The target is a WYL domain-containing protein from Crateriforma.

Target sequence: MTERELKRMRSLLMKASDPDRYAARIQYIDADGKVTDRIISPIRMTTPTTVRALCLQREEVRQFRLASIRTIELVPAHEVTMGRESEW

Starting nanobody binder, numbered sequentially along the chain: QVQLQESGGGLVQPGGSLRLSCAASGRTSNALVYSWFRQAPGKEREFVATADVEDDSTFYADSVQGRFTVSRDNAKNTVYLQMNSLKPEDTAVYYCAIKRLGPSGRLYFYWGQGTQVTVSS

Here is the predicted structure of the unmutated complex.
């Protein structure tokens, strides 16, 4: 990935870290090489190329490598199930 | 329950500095990150900065990198945003936020009420 592509992806992930406004829909290459669709809520960058995020489908906090994200798109928060009770 | 209270906003000339404070109270154990966001009139709320609770690592939006510094005082449960070289485009309501890990591994996200920063030319 180029530095420009990394900066763009980090910007989108940080926009999605506002769970009142967005989540991120990603296509992610898992350890087996399979492409999976994930809806994530980013928490923070753990390195310049990895992000810690809640995977909404699994209700699980995981690390995601930016190099394994094929596609990323912002999704409005109200279109996905996020945060029950005012605690997310 | 977590309560967040921002303070330190105000009116400042371009090139000036302000220091924002965010005092946290309540169930702040297992906090993961403190973050700053801002919202200018007519714009979407945007990410500004994050400080990791465990290792004090930080991350900044490109628009503020090199001008803003986030820091923490663990004893007071307070996070700070030092804003230097302020520009009119930094005018916004600044919000503090916390993410913490709760029972069953769920994430909890809390906002403060916001503090106004105005940079007038």
């Amino acid at each position: 990935m180029t530095e420009r592509e990394l900066k763009r992806m980090r910007s989108l992930l940080m926009k999605a870290s506002d769970p009142d406004r967005y989540a991120a829909r990603i296509q992610y290459i898992d350890a087996d090489g399979k492409v999976t669709d994930r809806i994530i809520s980013p928490i923070r960058m753990t390195t310049p190329t990895t992000v810690r995020a809640l995977c909404l489908q699994r209700e699980e906090v995981r690390q995601f490598r930016l190099a394994s994200i094929r596609t990323i798109e912002l999704v409005p928060a109200h279109e996905v199930t996020m945060g029950r009770e005012s605690e997310w | 329950q977590v309560q967040l209270q921002e303070s330190g906003g105000g009116l400042v000339q371009p090139g000036g500095s302000l220091r924002l404070s965010c005092a946290a109270s309540g169930r702040t154990s297992n906090a993961l990150v403190y973050s700053w966001f801002r919202q200018a009139p007519g714009k979407e709320r945007e990410f500004v900065a994050t400080a990791d609770v465990e290792d004090d690592s930080t991350f900044y939006a490109d628009s503020v990198q090199g001008r803003f510094t986030v820091s923490r005082d663990n004893a007071k449960n307070t996070v700070y945003l030092q804003m230097n070289s302020l520009k009119p485009e930094d005018t916004a309501v600044y919000y503090c936020a916390i993410k913490r890990l709760g029972p069953s591994g769920r994430l909890y996200f809390y906002w403060g009420q916001g503090t106004q920063v105005t940079v007038s030319s």

All structures and changes in binding described here are computed predictions, not measurements.

## Mutant 1: position 105

The replacement p.Gly105Arg alters a CDR3 residue with no steady target contact. The complex is predicted to form about as readily as before. Arg105 finds no partner either. Elsewhere, binder Asp52 gains a salt bridge to target Arg52, while binder Arg106 loses one to target Glu59. The starting design remains the parent.

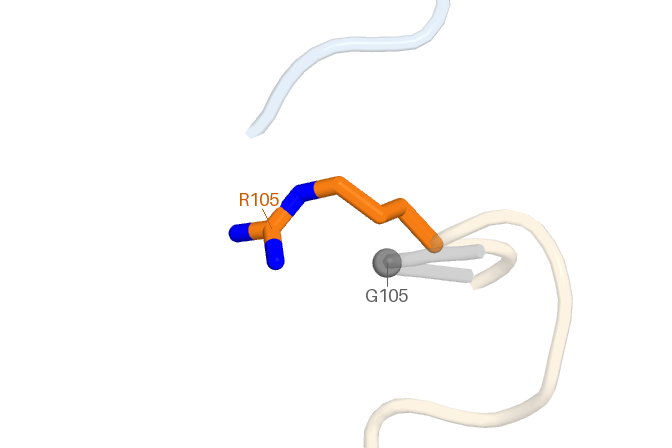
Position 105 in p.Gly105Arg, with the old residue gray and the new orange; target residues, blue in these close-ups, are too distant to appear. These views use one predicted model apiece and draw its polar contacts as dashes; the text counts only contacts that most of the models share.

## Mutant 2: leucine at 108

Binder Tyr108, in CDR3, rests against target Glu87. For p.Tyr108Leu, the predicted binding verdict is much worse. No reliable pose emerges, suggesting that this parent depends on something tyrosine supplies.

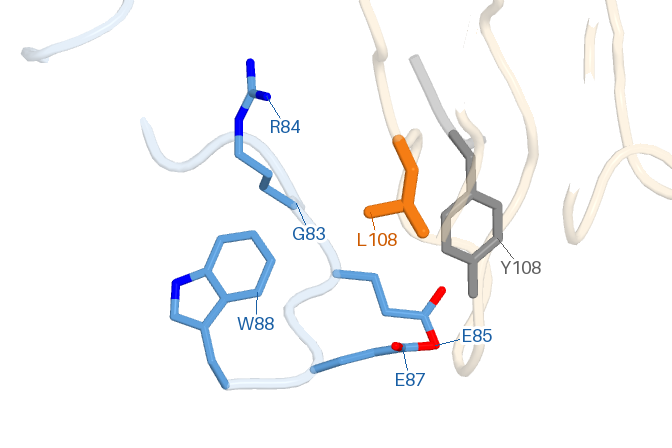
The p.Tyr108Leu site with target Gly83, Arg84, Glu85, Glu87 and Trp88.

## Mutant 3: valine at 108

The replacement p.Tyr108Val exchanges the same ring for a short, branched side chain. The binder is expected to hold the target far more loosely. Its placement is uncertain; valine may lack the reach to cover target Glu87.

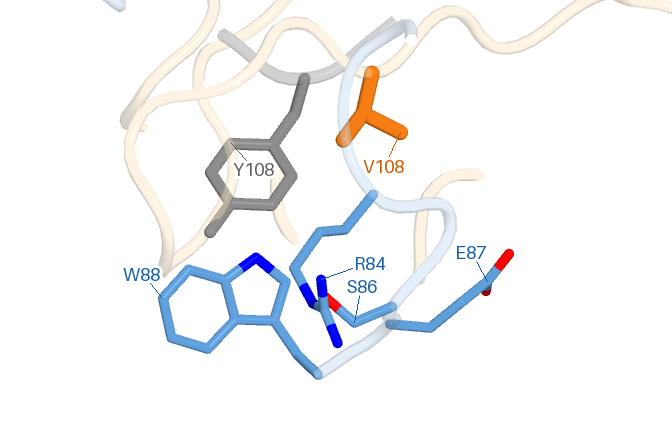
The p.Tyr108Val site with target Arg84, Ser86, Glu87 and Trp88.

## Mutant 4: CDR2 and CDR3

In p.Thr58Glu/Arg100Leu/Pro103Arg/Leu107Phe, the original Thr58 and Pro103 have no steady contacts, Arg100 grazes target Glu87, and Leu107 lies against target Ile43 and Leu54. The complex is predicted to form less readily. With no dependable pose, no single replacement can be blamed.

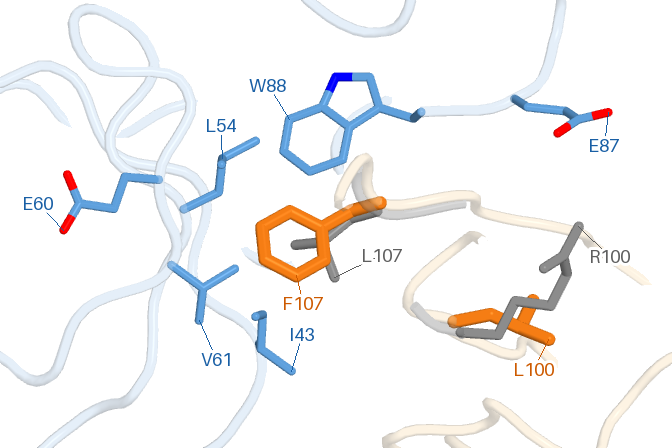
The p.Leu107Phe and p.Arg100Leu sites, overlaid on the parent's pose, with target Ile43, Leu54, Glu60, Val61, Glu87 and Trp88.

## Mutant 5: histidine at 108

With p.Tyr108His, a smaller polar ring replaces the one touching target Glu87. Computed binding worsens sharply, and the model cannot place the binder with confidence. Aromatic character alone seems insufficient here.

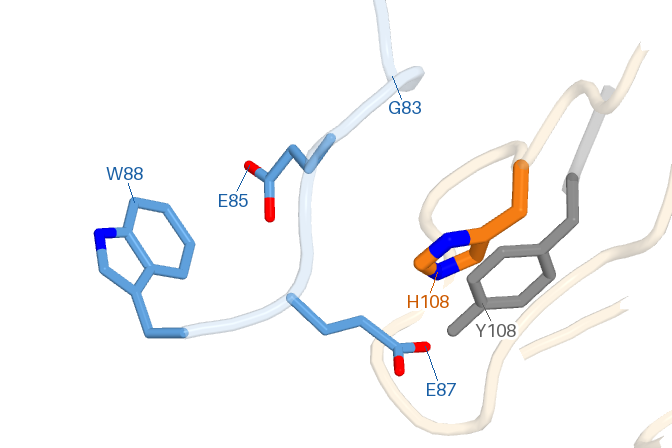
The p.Tyr108His site with target Gly83, Glu85, Glu87 and Trp88.

## Mutant 6: lysine at 108

The replacement p.Tyr108Lys puts a positive charge where tyrosine meets target Glu87. Predicted binding is far looser. No trustworthy pose results, so a possible ion pair apparently cannot substitute for the ring's packing in this parent.

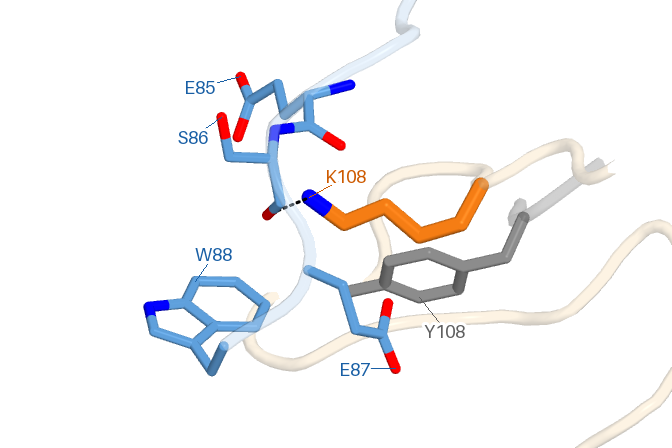
The p.Tyr108Lys site with target Glu85, Ser86, Glu87 and Trp88.

## Mutant 7: positions 32 and 99

The pair p.Leu32Glu/Lys99Val changes CDR1 and CDR3 residues that both touch target Ile43. Lys99 also hydrogen-bonds to the backbone of target Ser17 and Pro42. The complex is expected to form much less readily, and its geometry is unresolved. Valine cannot make those side-chain bonds, and glutamate suits a hydrophobic neighbor poorly; either could be responsible.

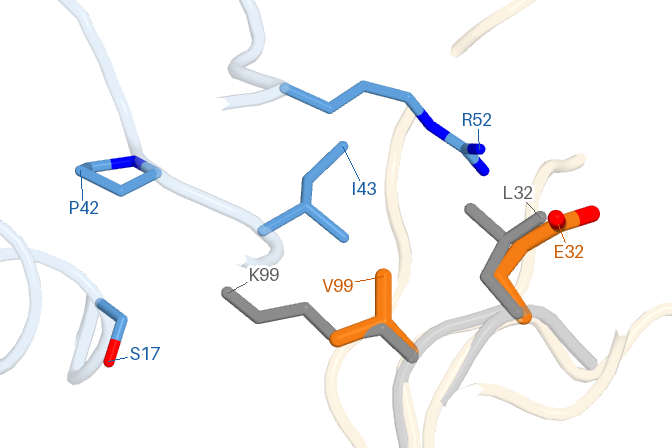
The p.Lys99Val and p.Leu32Glu sites, overlaid on the parent's pose, with target Ser17, Pro42, Ile43 and Arg52.

## Mutant 8: along CDR3

In p.Arg100Val/Arg106Tyr/Tyr108Asp/Phe109Asn, the outgoing Arg100 brushes target Glu87, Arg106 pairs with target Glu59, and Tyr108 and Phe109 cover target Glu87 and Pro19, respectively. The modelled verdict is a large loss of binding, without a reliable pose. Removing aromatic packing and bringing aspartate near an acidic stretch may both contribute.

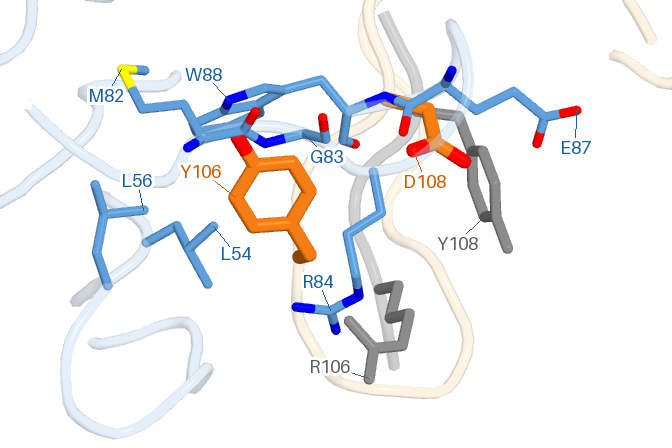
The p.Arg106Tyr and p.Tyr108Asp sites, overlaid on the parent's pose, with target Leu54, Leu56, Met82, Gly83, Arg84, Glu87 and Trp88.

## Mutant 9: across the CDRs

In p.Thr28Leu/Ser57His/Ser104Arg/Leu107Phe, the original Thr28 and Ser104 lack steady contacts, Ser57 skims target Arg44, and Leu107 touches target Ile43 and Leu54. The binder is predicted to bind more tightly, and this mutant becomes the parent.

Phe107 keeps leucine's partners, reaches target Val61 and forms a backbone-to-backbone hydrogen bond with target Gly83. His57 only grazes target Arg44 and Thr46, Leu28 and Arg104 remain unengaged, and binder Arg106 loses its salt bridge. Fuller coverage of the hydrophobic patch is a plausible explanation, but Phe107 is not tested alone and also appears in the weaker mutant 4.

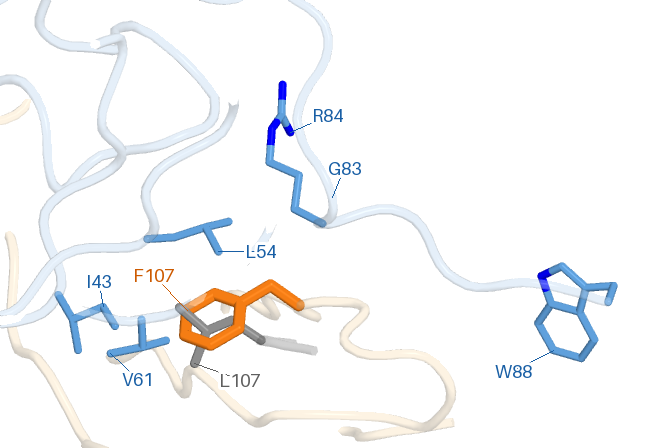
The p.Leu107Phe site with target Ile43, Leu54, Val61, Gly83, Arg84 and Trp88.

## Mutant 10: positions 31 and 110

The pair p.Ala31Val/Tyr110Leu alters CDR1 and CDR3 residues without steady target contacts. The complex is predicted to form more readily, and both replacements are carried forward.

Leu110 settles against target Glu85, while Val31 makes no lasting contact. The pose shifts: binder Asp52 gains packing on target Ile43 and a salt bridge to target Arg52, which binder Glu54 now touches too. Binder Val33, Phe59 and Lys99 leave target Arg44, Arg10 and Ile43, respectively. The benefit may lie in this reseating, which cannot be assigned to either replacement.

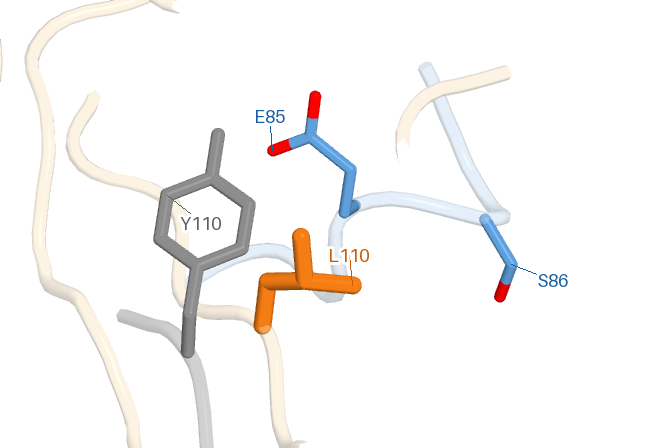
The p.Tyr110Leu site with target Glu85 and Ser86.

## Mutant 11: position 57

Binder His57, in CDR2, now lies against target Arg44. For p.His57Asp, the computed verdict is worsened binding. This is despite Asp57 keeping that contact and adding a salt bridge, and binder Arg100 reaching target Glu85. Target Arg44 already pairs with binder Asp52, so another carboxylate may not repay the cost of shedding its water. The parent keeps histidine.

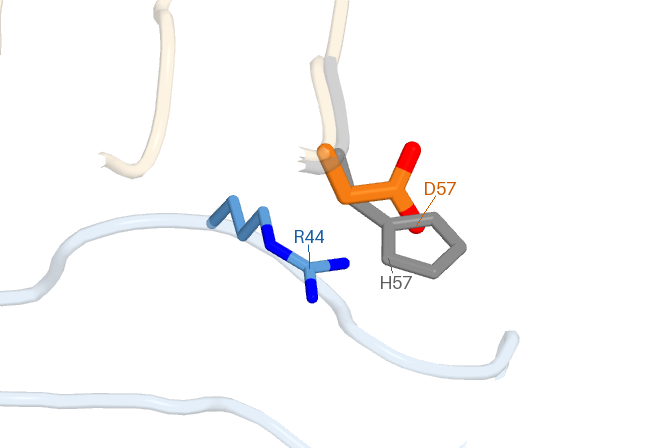
The p.His57Asp site with target Arg44.

## Mutant 12: positions 99 and 107

The pair p.Lys99Phe/Phe107Leu changes well-connected residues. Lys99 hydrogen-bonds to target Ser17, Ser41 and Pro42 and touches Pro19, Leu54 and Met82. Phe107 spreads over target Leu54, Leu56, Glu59, Glu60, Val61 and Met82, with its backbone bonded to Gly83. The binder is expected to bind far more loosely, and no convincing pose is found. Losing lysine's amino group is a likely cause, although the smaller residue at 107 may share the blame.

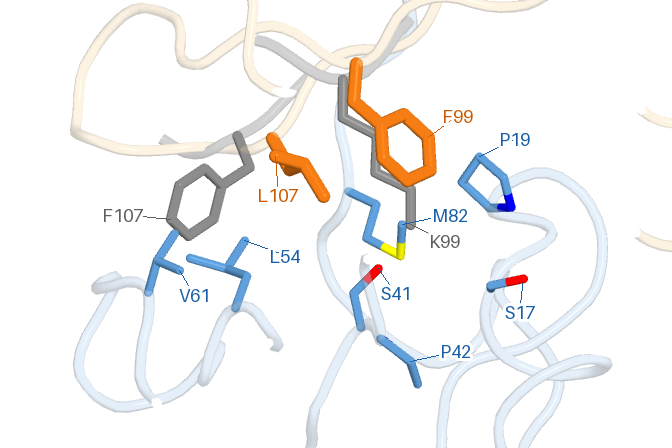
The p.Phe107Leu and p.Lys99Phe sites with target Ser17, Pro19, Ser41, Pro42, Leu54, Val61 and Met82.

## Mutant 13: position 108

The replacement p.Tyr108Leu is applied to the current parent, whose Tyr108 rests on target Gly83 and Trp88. The complex is predicted to form more readily, making this the new parent.

Leu108 lies against target Glu85. In the framework, Phe37 gains contact with target Pro19, Arg45 with target Asp20, and Glu44 forms a salt bridge to target Lys15. Binder Glu54, Lys99 and Arg100 lose packing on target Arg52, Met82 and Trp88, respectively. The same replacement is strongly disfavored in mutant 2; the intervening changes have probably given position 108 surroundings that suit leucine.

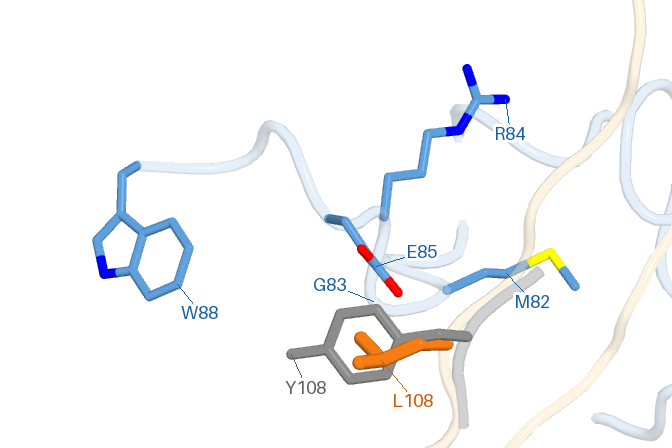
The p.Tyr108Leu site with target Met82, Gly83, Arg84, Glu85 and Trp88.

## Mutant 14: position 102

The replacement p.Gly102Ser affects a CDR3 glycine with no steady target contact. Binding worsens in the model, so the parent stands. Ser102 is equally unengaged. Among scattered changes, binder Phe107 trades target Val61 for Met82, and binder Glu44 loses its salt bridge to target Lys15. The loop may need glycine's backbone freedom, though the contacts do not settle this.

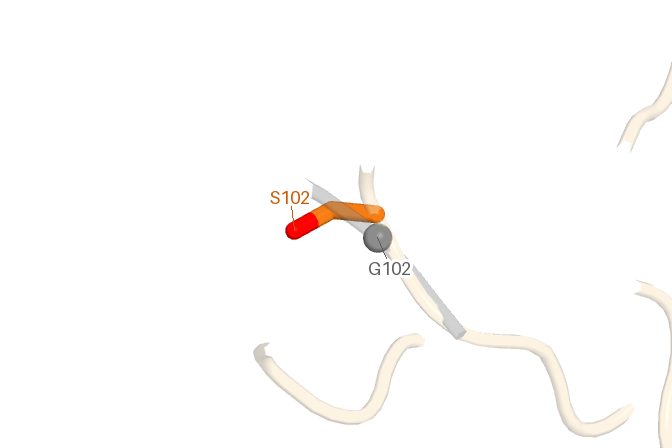
The p.Gly102Ser site, with no target residue near enough to draw.

## Mutant 15: positions 59, 99, 107 and 108

In p.Phe59Asp/Lys99His/Phe107Trp/Leu108Arg, the outgoing Phe59 covers target Met14, Arg44 and Met45. Lys99 supplies its hydrogen bonds, Phe107 occupies the patch around target Leu54, and Leu108 touches target Glu85. Predicted binding is far looser, with no credible pose. Charge beside the methionines and disruption of the lysine's bonds are both plausible causes.

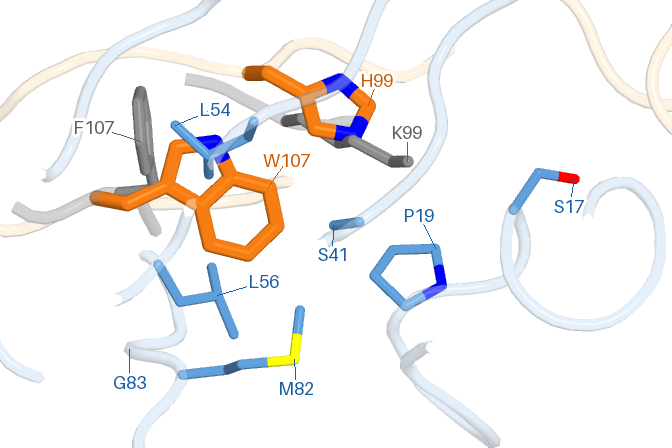
The p.Phe107Trp and p.Lys99His sites with target Ser17, Pro19, Ser41, Leu54, Leu56, Met82 and Gly83.

## Mutant 16: position 105

The replacement p.Gly105Arg is applied where glycine now just brushes target Glu59. The complex is expected to form about as readily as before. Arg105 hydrogen-bonds to the backbone of target Glu59, and binder Leu108 reaches target Arg84, but these peripheral contacts seem to add little. The parent is retained.

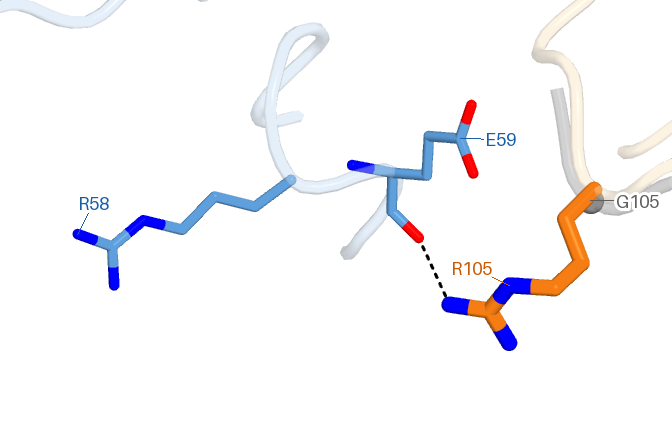
The p.Gly105Arg site with target Arg58 and Glu59.

## What the predictions favor

The best design is mutant 13, carrying p.Thr28Leu/Ala31Val/Ser57His/Ser104Arg/Leu107Phe/Tyr108Leu/Tyr110Leu. It is predicted to bind far better than the starting design, through a confidently modelled interface.

Final sequence: QVQLQESGGGLVQPGGSLRLSCAASGRLSNVLVYSWFRQAPGKEREFVATADVEDDHTFYADSVQGRFTVSRDNAKNTVYLQMNSLKPEDTAVYYCAIKRLGPRGRFLFLWGQGTQVTVSS

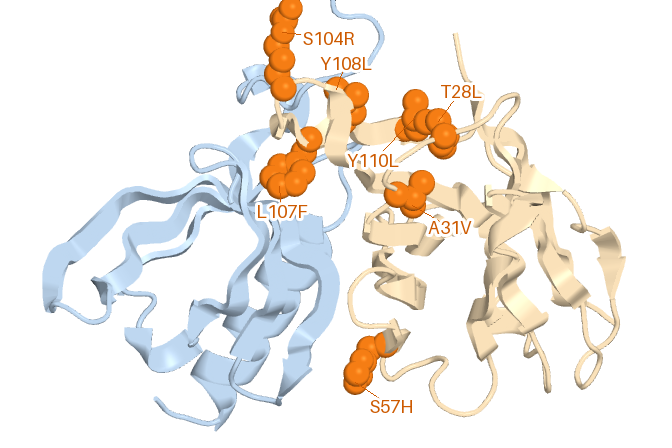
The final complex, with the target pale blue, the binder pale orange and the side chains changed from the start as orange spheres.

The predictions favor lysine at binder position 99, hydrogen-bonded to target Ser41 and the backbone of Ser17 and Pro42. Every mutant lacking it fares much worse, though each has other replacements too. Around it, hydrophobic target surfaces take phenylalanines: binder Phe107 on Leu54, Leu56 and Val61, Phe109 on Pro19 and Leu54, and Phe59 on Met14 and Met45. In the final pose, leucines at 108 and 110 suit target Glu85.

Complementary charges complete the interface. Binder Asp52, Glu54 and Asp55 face the target's Arg44 and Arg52, and binder Arg100 pairs with target Glu85. The framework's Glu44 meets target Lys15, and its Arg45 meets target Asp18 and Asp20.

The predictions discourage aspartate at 57, serine at 102, and replacing Tyr108 in the starting design, where leucine, valine, histidine and lysine are all disfavored. An added salt bridge or hydrogen bond does not by itself improve predicted binding.